What makes an antibody bind the AAA domain protein of Prevotella amnii?

What does a binder need when one small site offers greasy helices, a strand edge and a positively charged patch together? The target is an AAA domain-containing protein from Prevotella amnii, and the binder is an antibody Fv, a heavy and a light variable domain. All structures and binding outcomes here are computed predictions, not laboratory measurements.

Target sequence: MLLTYQNIDGLTRTGVYISAILAGTLVAERLQTEQTLGLDVTANPKGMAVLHYDTEQSEAQLQENLGKTLRRAGVESVPQFYHSLYLASLSRKDRLKIIRESMALFHHRHGGIHLVVIDGIADLIL
Starting design, heavy then light chain: VH: EVQLQESGPSLVKPSQTLSLTCSVTGVSVIITEQNWIRKFPGNKFEYMGYIRSAVNKVYNPSLKSRISFTRDTSKNQFYLKLNSVTTEDTATYYCAIDFPAIWGAGTTVTVSS VL: DVVMTQSPVSLPVSLGDQASISCRSSQSLLSSNGNNLLHWFLQKPGQSPKLLIYKASNRDSGVPDRFSGSGSGTDFTFKISRVEAEDLGVYFCFQYVTGSGTFGGGTKLEIK

Backbone model:
Amino acid sequence: MLLTYQNIDGLTRTGVYISAILAGTLVAERLQTEQTLGLDVTANPKGMAVLHYDTEQSEAQLQENLGKTLRRAGVESVPQFYHSLYLASLSRKDRLKIIRESMALFHHRHGGIHLVVIDGIADLIL
Amino acid sequence: EVQLQESGPSLVKPSQTLSLTCSVTGVSVIITEQNWIRKFPGNKFEYMGYIRSAVNKVYNPSLKSRISFTRDTSKNQFYLKLNSVTTEDTATYYCAIDFPAIWGAGTTVTVSS
Amino acid sequence: DVVMTQSPVSLPVSLGDQASISCRSSQSLLSSNGNNLLHWFLQKPGQSPKLLIYKASNRDSGVPDRFSGSGSGTDFTFKISRVEAEDLGVYFCFQYVTGSGTFGGGTKLEIK
């Protein structure tokens, strides 16, 4: 599944829903919809890759947001199949190259891809 | 071909900070997990911890008060700092990537007066 | 902390023998997604460690099929079906189920 959006103001309503979707994909058994803002999120029993690409936020902001996502999922540590890739310092060409290479790598390593989130999609195509 | 190379001092005095650099070629540190491991005299390995992708750093609890990992994605390098070293920190230090699948050659650091 | 207990410490063999190495953990290494988070490495003299087996039973690329791994939960076994001279060195198990990983104490494979 591919999910894309543009976050203009940091902690937006869209960003909170993305965190809820990510939280649901970090666990093997489906979360209660109360934990995921009413969304029915497909769980990840096979531990396939969950990839989160970000073109806008600092590493410190991404770390804080990851903490919130883990708390929502009820897990204490980041699953080995979850990868958050910080792309803000790269050119558009280099961002696309990294996304393609990392998708291939993590597909192979984790037996598939469960979810791809591209945060800041406009920065990739312009 | 992916390659890793450790660099830094071979001799550090007690109470100082040990700083090591891992230079990576053939793959971007952005898409890899970065690890530090050390091997003590007597063939005992200690996993020191990792950086995953962008934001997740995990340290060995026994080192957590003294250790920090950073990286510079523009130089394709990652770094170890270990504060307040003692002679018990004398070891061969390895950088590695992934789980860890690919290791550097190692660099021997002696902590001595 | 997860404690890894590896046995034997030294394993003398003749070429062509089968070799078997045990690794036991103080906690289950089975993840919530059903993976056993344990690796096996070989370090030959003067070389960096090489990954042989990942997730308890999967051979890394280029590793001969005479190497195998098995086990689940807390009890894991590494086997060489027919030892060759190039297999000599020190074998280590490694767990990564908790935030920081832990190595076993090593097993030296050597000629009788």

The site brings together helix residues such as Leu62, Leu66, Ile98 and Phe106, the strand from Tyr82 to Tyr86, and loops around Leu26 to Ala28, Asn44 to Gly47 and Val78 to Phe81. Arg109 adds positive charge. A binder must therefore bury hydrophobic side chains while still satisfying polar backbone and charge. Binder residues carry the prefix H: or L:, target residues carry none, and numbering runs sequentially along each chain. In the starting design, the model does not settle on a reliable placement of the antibody, so its contacts cannot be read.

1. Does H:Ile30Gln + H:Glu33Ala + H:Tyr50Phe, two mutations in CDR-H1 and one in CDR-H2, reduce the binder's affinity for the target?
Result: Yes, it is predicted to reduce it, and the starting design remains the best design so far. The variant swaps a hydrophobic side chain for a polar one, removes a negative charge and strips a hydroxyl from a tyrosine. Neither the old nor the new residues have a reliable modelled position, so contacts do not explain the loss, and it cannot be assigned to any one of the three.

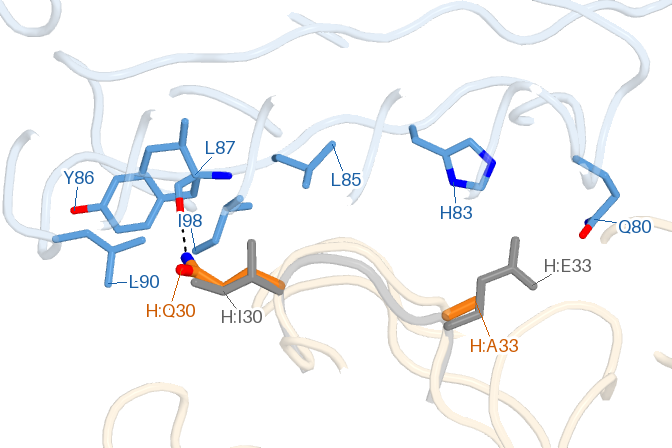
H:Ile30Gln and H:Glu33Ala, with old side chains in gray, new ones in orange, and the target's Gln80, His83, Leu85, Tyr86, Leu87, Leu90 and Ile98 in blue. In every panel, a dashed line is a polar contact in that particular model; the text goes by what most predictions agree on, which may be fewer bonds.

2. Could H:Tyr50Pro, a single mutation in CDR-H2, weaken the interaction with the target?
Result: Yes, it likely weakens it, so H:Tyr50 stays. The mutation replaces a large aromatic side chain with a small, rigid ring. Again there is no dependable placement before or after, so the contacts give no reason. Losing the aromatic surface, or stiffening the loop, is a possible cause and no more than that.

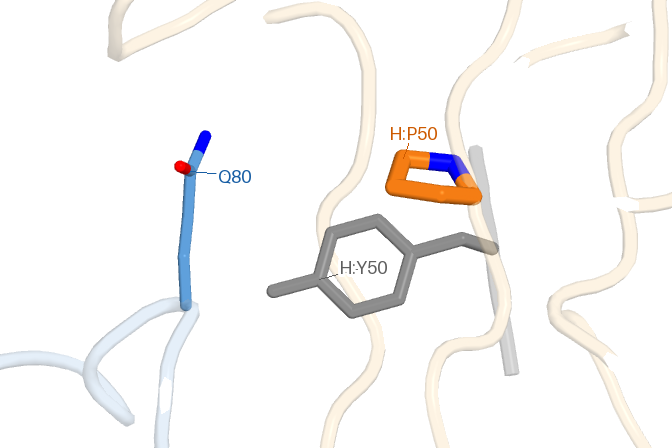
H:Tyr50Pro, shown with the target's Gln80.

3. Is L:Leu37Tyr, in CDR-L1, harmful or helpful to the complex with the target?
Result: Helpful, by prediction; this variant becomes the best design so far, and L:Tyr37 is carried forward. L:Leu37 has no readable contact in the starting design, whereas L:Tyr37 lies against the target's Gln80. A broad aromatic ring probably suits the flat, polar side chain of a glutamine better than leucine does.

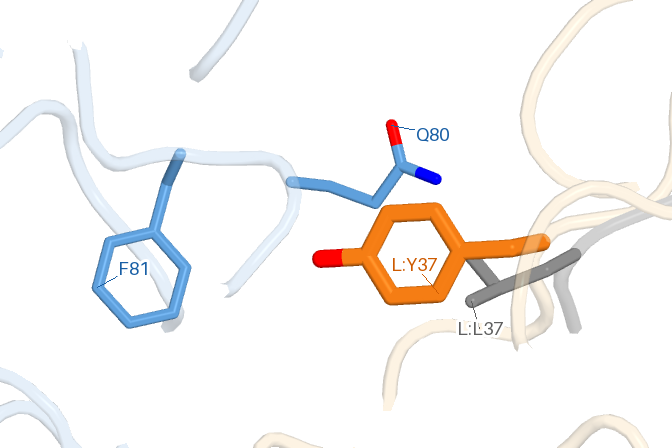
L:Leu37Tyr, shown with the target's Gln80 and Phe81.

4. Does L:Tyr96Phe, in CDR-L3, reduce the binder's affinity for the target?
Result: No, it is predicted to leave it about as it is, and the best design so far keeps L:Tyr96. Before and after, the residue's own backbone hydrogen-bonds to Gln80 and its side chain rests on the same glutamine. The mutation removes only the hydroxyl, which therefore seems dispensable here. Elsewhere, the modelled contacts of H:Ala54 with Tyr86 and of H:Val55 with Leu66 disappear, without a visible cost in the ranking.

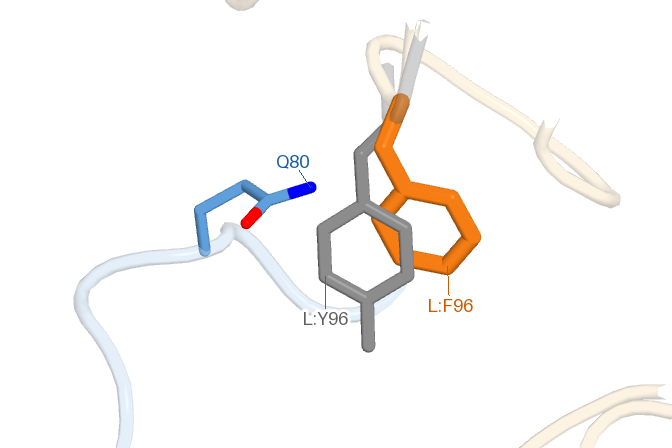
L:Tyr96Phe, shown with the target's Gln80.

5. Could H:Val55Leu, in CDR-H2, weaken the interaction with the target?
Result: Yes, it likely weakens it, and by a large margin, so H:Val55 is kept. The valine nestles against Leu62, Gln63 and Leu66 on a target helix. With leucine, the model no longer finds a trustworthy placement. Both side chains are hydrophobic, so the likelier problem is size: the space here may not admit the larger one.

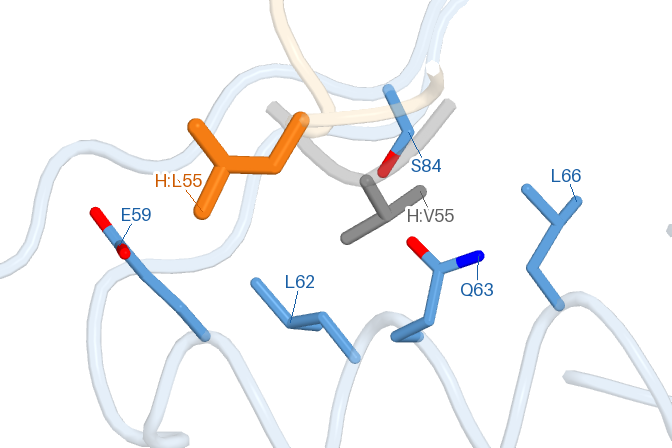
H:Val55Leu, shown with the target's Glu59, Leu62, Gln63, Leu66 and Ser84.

6. Is L:Tyr37Asn, in CDR-L1, harmful or helpful to the complex with the target?
Result: Harmful, with a large predicted loss; L:Tyr37 remains in the best design so far. The tyrosine covers Gln80, and with asparagine that contact and the reliable placement are both gone. Asparagine is polar, as glutamine is, but it is small and has no ring, which suggests that aromatic surface matters more here than polarity alone.

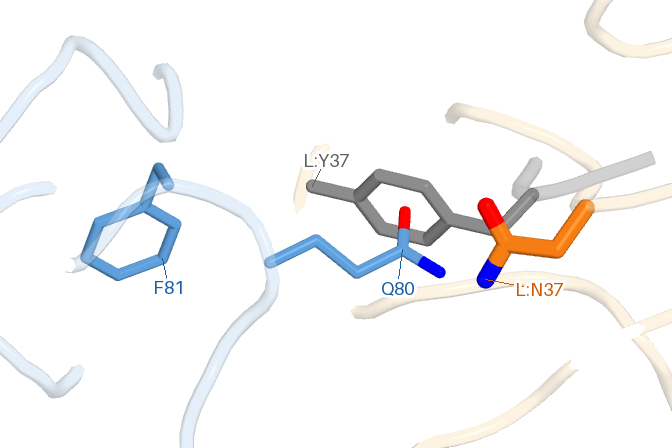
L:Tyr37Asn, shown with the target's Gln80 and Phe81.

7. Does L:Tyr37Pro, at the same CDR-L1 position, reduce the binder's affinity for the target?
Result: Yes, it is predicted to reduce it greatly, and the tyrosine stays once more. Its contact with Gln80 is lost, and the complex again has no dependable modelled arrangement. Proline is compact and not aromatic, so it probably cannot replace the tyrosine's broad surface.

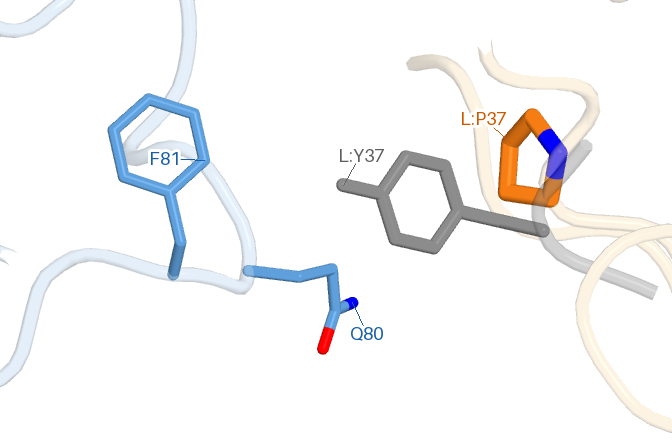
L:Tyr37Pro, shown with the target's Gln80 and Phe81.

8. Could H:Ser28Trp, in CDR-H1, weaken the interaction with the target?
Result: Yes, it likely weakens it, and H:Ser28 is retained. The serine only grazes Ile98, so little direct contact is at stake. Once tryptophan is there, the placement is no longer reliable. A very large side chain is probably too bulky for a spot where a small one sits at the edge of the contact.

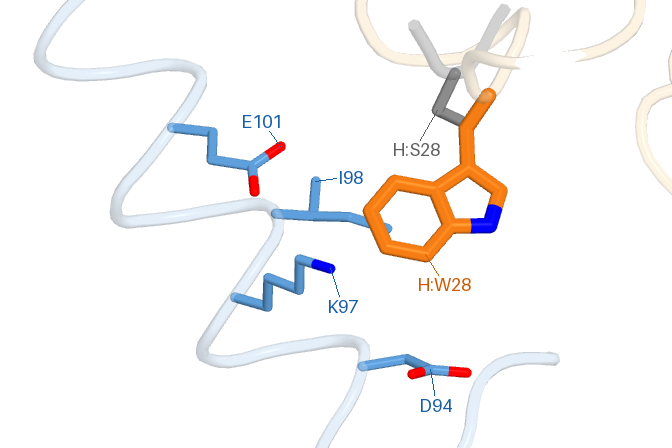
H:Ser28Trp, shown with the target's Asp94, Lys97, Ile98 and Glu101.

9. Is L:Asn33Phe, in CDR-L1, harmful or helpful to the complex with the target?
Result: Helpful, by prediction; it becomes the best design so far, and L:Phe33 is carried forward with L:Tyr37. The asparagine touches Lys46 and Gly47. The phenylalanine reaches a wider surface made of Leu26, Val27, Ala28, Asn44, Gly47 and Phe81. Much of that surface is hydrophobic, so a large greasy side chain plausibly suits it better than a small polar one. L:Lys55 also gains a hydrogen bond to the backbone of Arg109, while L:Asn35 loses one to the backbone of Lys46.

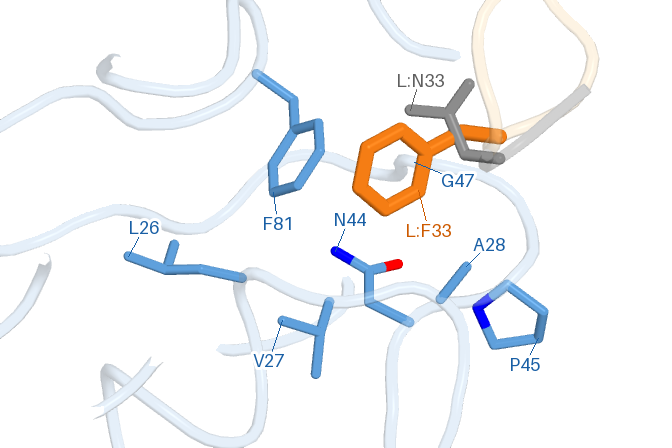
L:Asn33Phe, shown with the target's Leu26, Val27, Ala28, Asn44, Pro45, Gly47 and Phe81.

10. Does H:Arg52Tyr, in CDR-H2, reduce the binder's affinity for the target?
Result: Yes, it is predicted to reduce it greatly, so H:Arg52 is kept. The arginine side chain hydrogen-bonds to the backbone of Val78 and lies along Gln80. With tyrosine, neither contact can be placed with confidence. Tyrosine can also form hydrogen bonds, but it lacks arginine's long, charged chain, which may be what this loop calls for.

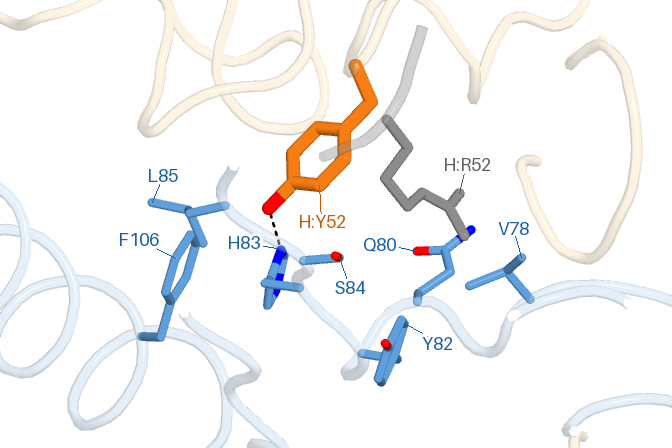
H:Arg52Tyr, shown with the target's Val78, Gln80, Tyr82, His83, Ser84, Leu85 and Phe106.

11. Could H:Arg52Gly + H:Ser53Trp + L:Lys55Ser, two mutations in CDR-H2 and one in CDR-L2, weaken the interaction with the target?
Result: Yes, it likely weakens it by a large margin, and all three original residues stay. Beforehand, H:Arg52 bonds to the backbone of Val78 and touches Gln80, H:Ser53 bonds to the backbone of Ser84 and touches its side, and L:Lys55 bonds to the backbone of Arg109. None of these survives in a dependable placement. Three polar anchors change together, so their separate shares of the loss remain unknown.

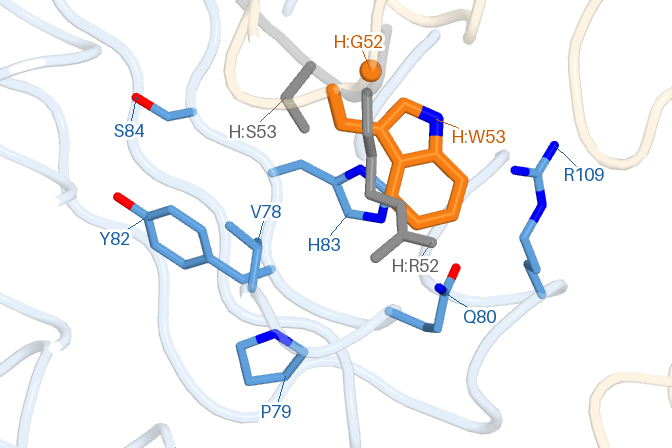
H:Arg52Gly and H:Ser53Trp, shown with the target's Val78, Pro79, Gln80, Tyr82, His83, Ser84 and Arg109.

12. Is L:Asp60Glu, in CDR-L2, harmful or helpful to the complex with the target?
Result: Helpful, by prediction; it becomes the best design so far, and L:Glu60 joins L:Phe33 and L:Tyr37. The aspartate has no lasting contact with the target, whereas the glutamate forms a salt bridge with Arg109. The charge is the same, so the extra length probably lets it reach. The gain comes even though H:Arg52 loses its bond to the backbone of Val78 and H:Ser53 its contact with Ser84.

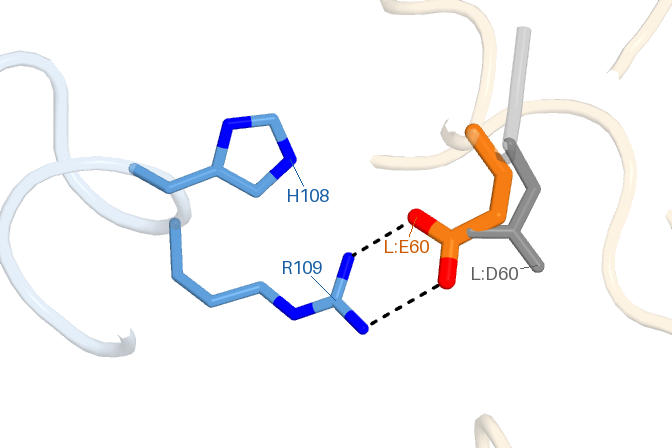
L:Asp60Glu, shown with the target's His108 and Arg109.

13. Does H:Ser28Ile, in CDR-H1, reduce the binder's affinity for the target?
Result: Yes, it is predicted to reduce it greatly, and H:Ser28 stays. This is despite a firmer contact: the serine merely brushes Ile98, while the isoleucine rests squarely on it. Nearby, H:Ile30 loses Leu85 and Leu90, though H:Ile31 gains Leu85 and H:Arg52 regains its bond to the backbone of Val78. The bulkier side chain may disturb its neighbors, but the contacts do not fully account for so large a drop.

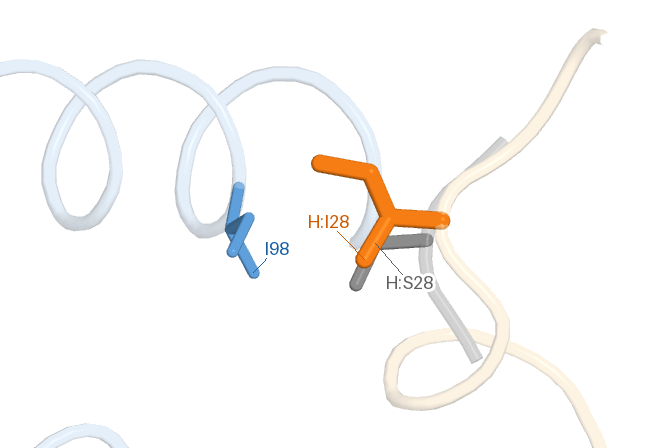
H:Ser28Ile, shown with the target's Ile98.

14. Could H:Ala101Met, in CDR-H3, weaken the interaction with the target?
Result: Yes, it likely weakens it by a large margin, so H:Ala101 is retained. The alanine has only a marginal contact with Arg109, and the methionine has no lasting one. The losses nearby are more telling: L:Tyr54 gives up a hydrogen bond to His108, and L:Glu60 its salt bridge with Arg109. A longer side chain probably crowds this area.

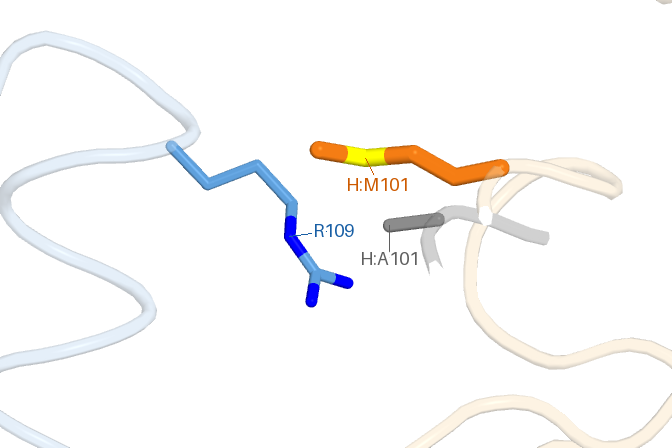
H:Ala101Met, shown with the target's Arg109.

15. Is H:Asn56Asp + L:Ser32Lys + L:Asn35His, one mutation in CDR-H2 and two in CDR-L1, harmful or helpful to the complex with the target?
Result: Helpful, by prediction; it becomes the best design so far, and all three mutations are carried forward. The clearest new contact is at L:35, where asparagine only skims Lys46 and Gly47 while the histidine side chain hydrogen-bonds to the backbone of Lys46. L:Lys32 touches Ala28 as lightly as the serine did, and H:Asp56 has less contact with Val78 than the asparagine had. The histidine bond may contribute, but no variant separates the three.

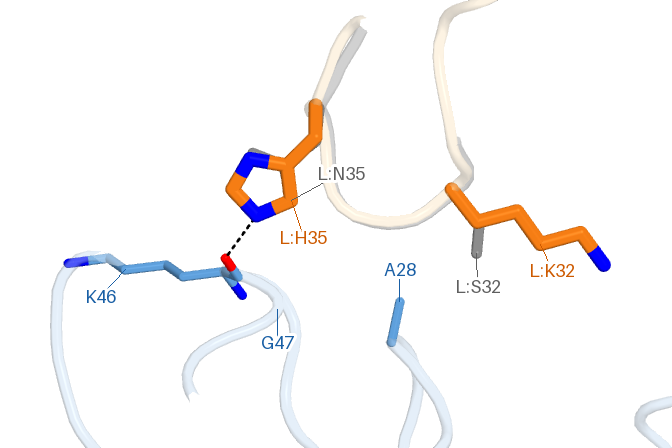
L:Asn35His and L:Ser32Lys, shown with the target's Ala28, Lys46 and Gly47.

16. Does L:Phe33Arg, in CDR-L1, reduce the binder's affinity for the target?
Result: Yes, it is predicted to reduce it greatly, and L:Phe33 stays. The phenylalanine fills the surface formed by Leu26, Val27, Ala28, Asn44, Gly47 and Phe81. With arginine, no reliable placement remains. Arginine is also large, so size alone is not enough; a charged side chain probably fits this largely hydrophobic surface poorly.

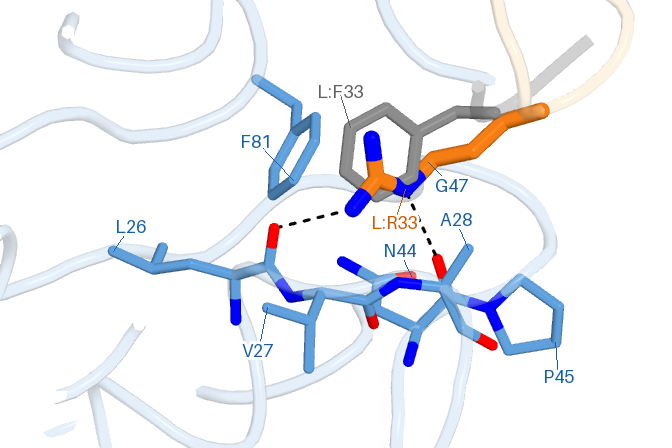
L:Phe33Arg, shown with the target's Leu26, Val27, Ala28, Asn44, Pro45, Gly47 and Phe81.

The overall best is the variant from paragraph 15, which carries L:Leu37Tyr, L:Asn33Phe, L:Asp60Glu, H:Asn56Asp, L:Ser32Lys and L:Asn35His. It is predicted to bind far better than the starting design, and its modelled interface is now a confident one.

Final design, heavy then light chain: VH: EVQLQESGPSLVKPSQTLSLTCSVTGVSVIITEQNWIRKFPGNKFEYMGYIRSAVDKVYNPSLKSRISFTRDTSKNQFYLKLNSVTTEDTATYYCAIDFPAIWGAGTTVTVSS VL: DVVMTQSPVSLPVSLGDQASISCRSSQSLLSKFGHNYLHWFLQKPGQSPKLLIYKASNRESGVPDRFSGSGSGTDFTFKISRVEAEDLGVYFCFQYVTGSGTFGGGTKLEIK

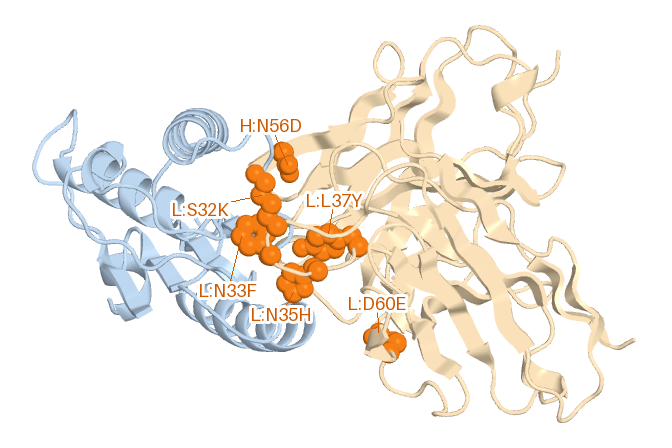
The whole final complex, with the target in pale blue, the binder in pale orange, and the side chains that differ from the start as orange spheres.

What does this target want from a binder? On the light chain, the predictions favor a large hydrophobic residue at L:33, where phenylalanine outranks both asparagine and arginine, and tyrosine at L:37, where leucine, asparagine and proline all do worse. At L:96 an aromatic ring serves with or without its hydroxyl. Arg109 rewards a negative charge with enough reach, as L:Glu60 shows, and in the final model H:Asp98 pairs with it too. Histidine at L:35 looks promising but is untested alone.

On the heavy chain, the predictions favor arginine at H:52, bonding to the backbone of the Val78 loop, and valine rather than leucine at H:55. H:Ile30 and H:Ile31 cover Leu85, Leu90, Ile98, Ser102 and Phe106 in the final model, which suggests keeping that patch hydrophobic, though H:30 was changed only alongside other residues. Keeping H:Tyr50 is favored over proline.

What is best avoided? Bulk at H:28 and H:101, where small residues sit at the edge of the contact; charge at L:33; and the joint loss of the polar anchors H:Arg52, H:Ser53 and L:Lys55. A new contact is not proof of a gain, as H:Ser28Ile shows, so each change is best judged by the whole predicted interface.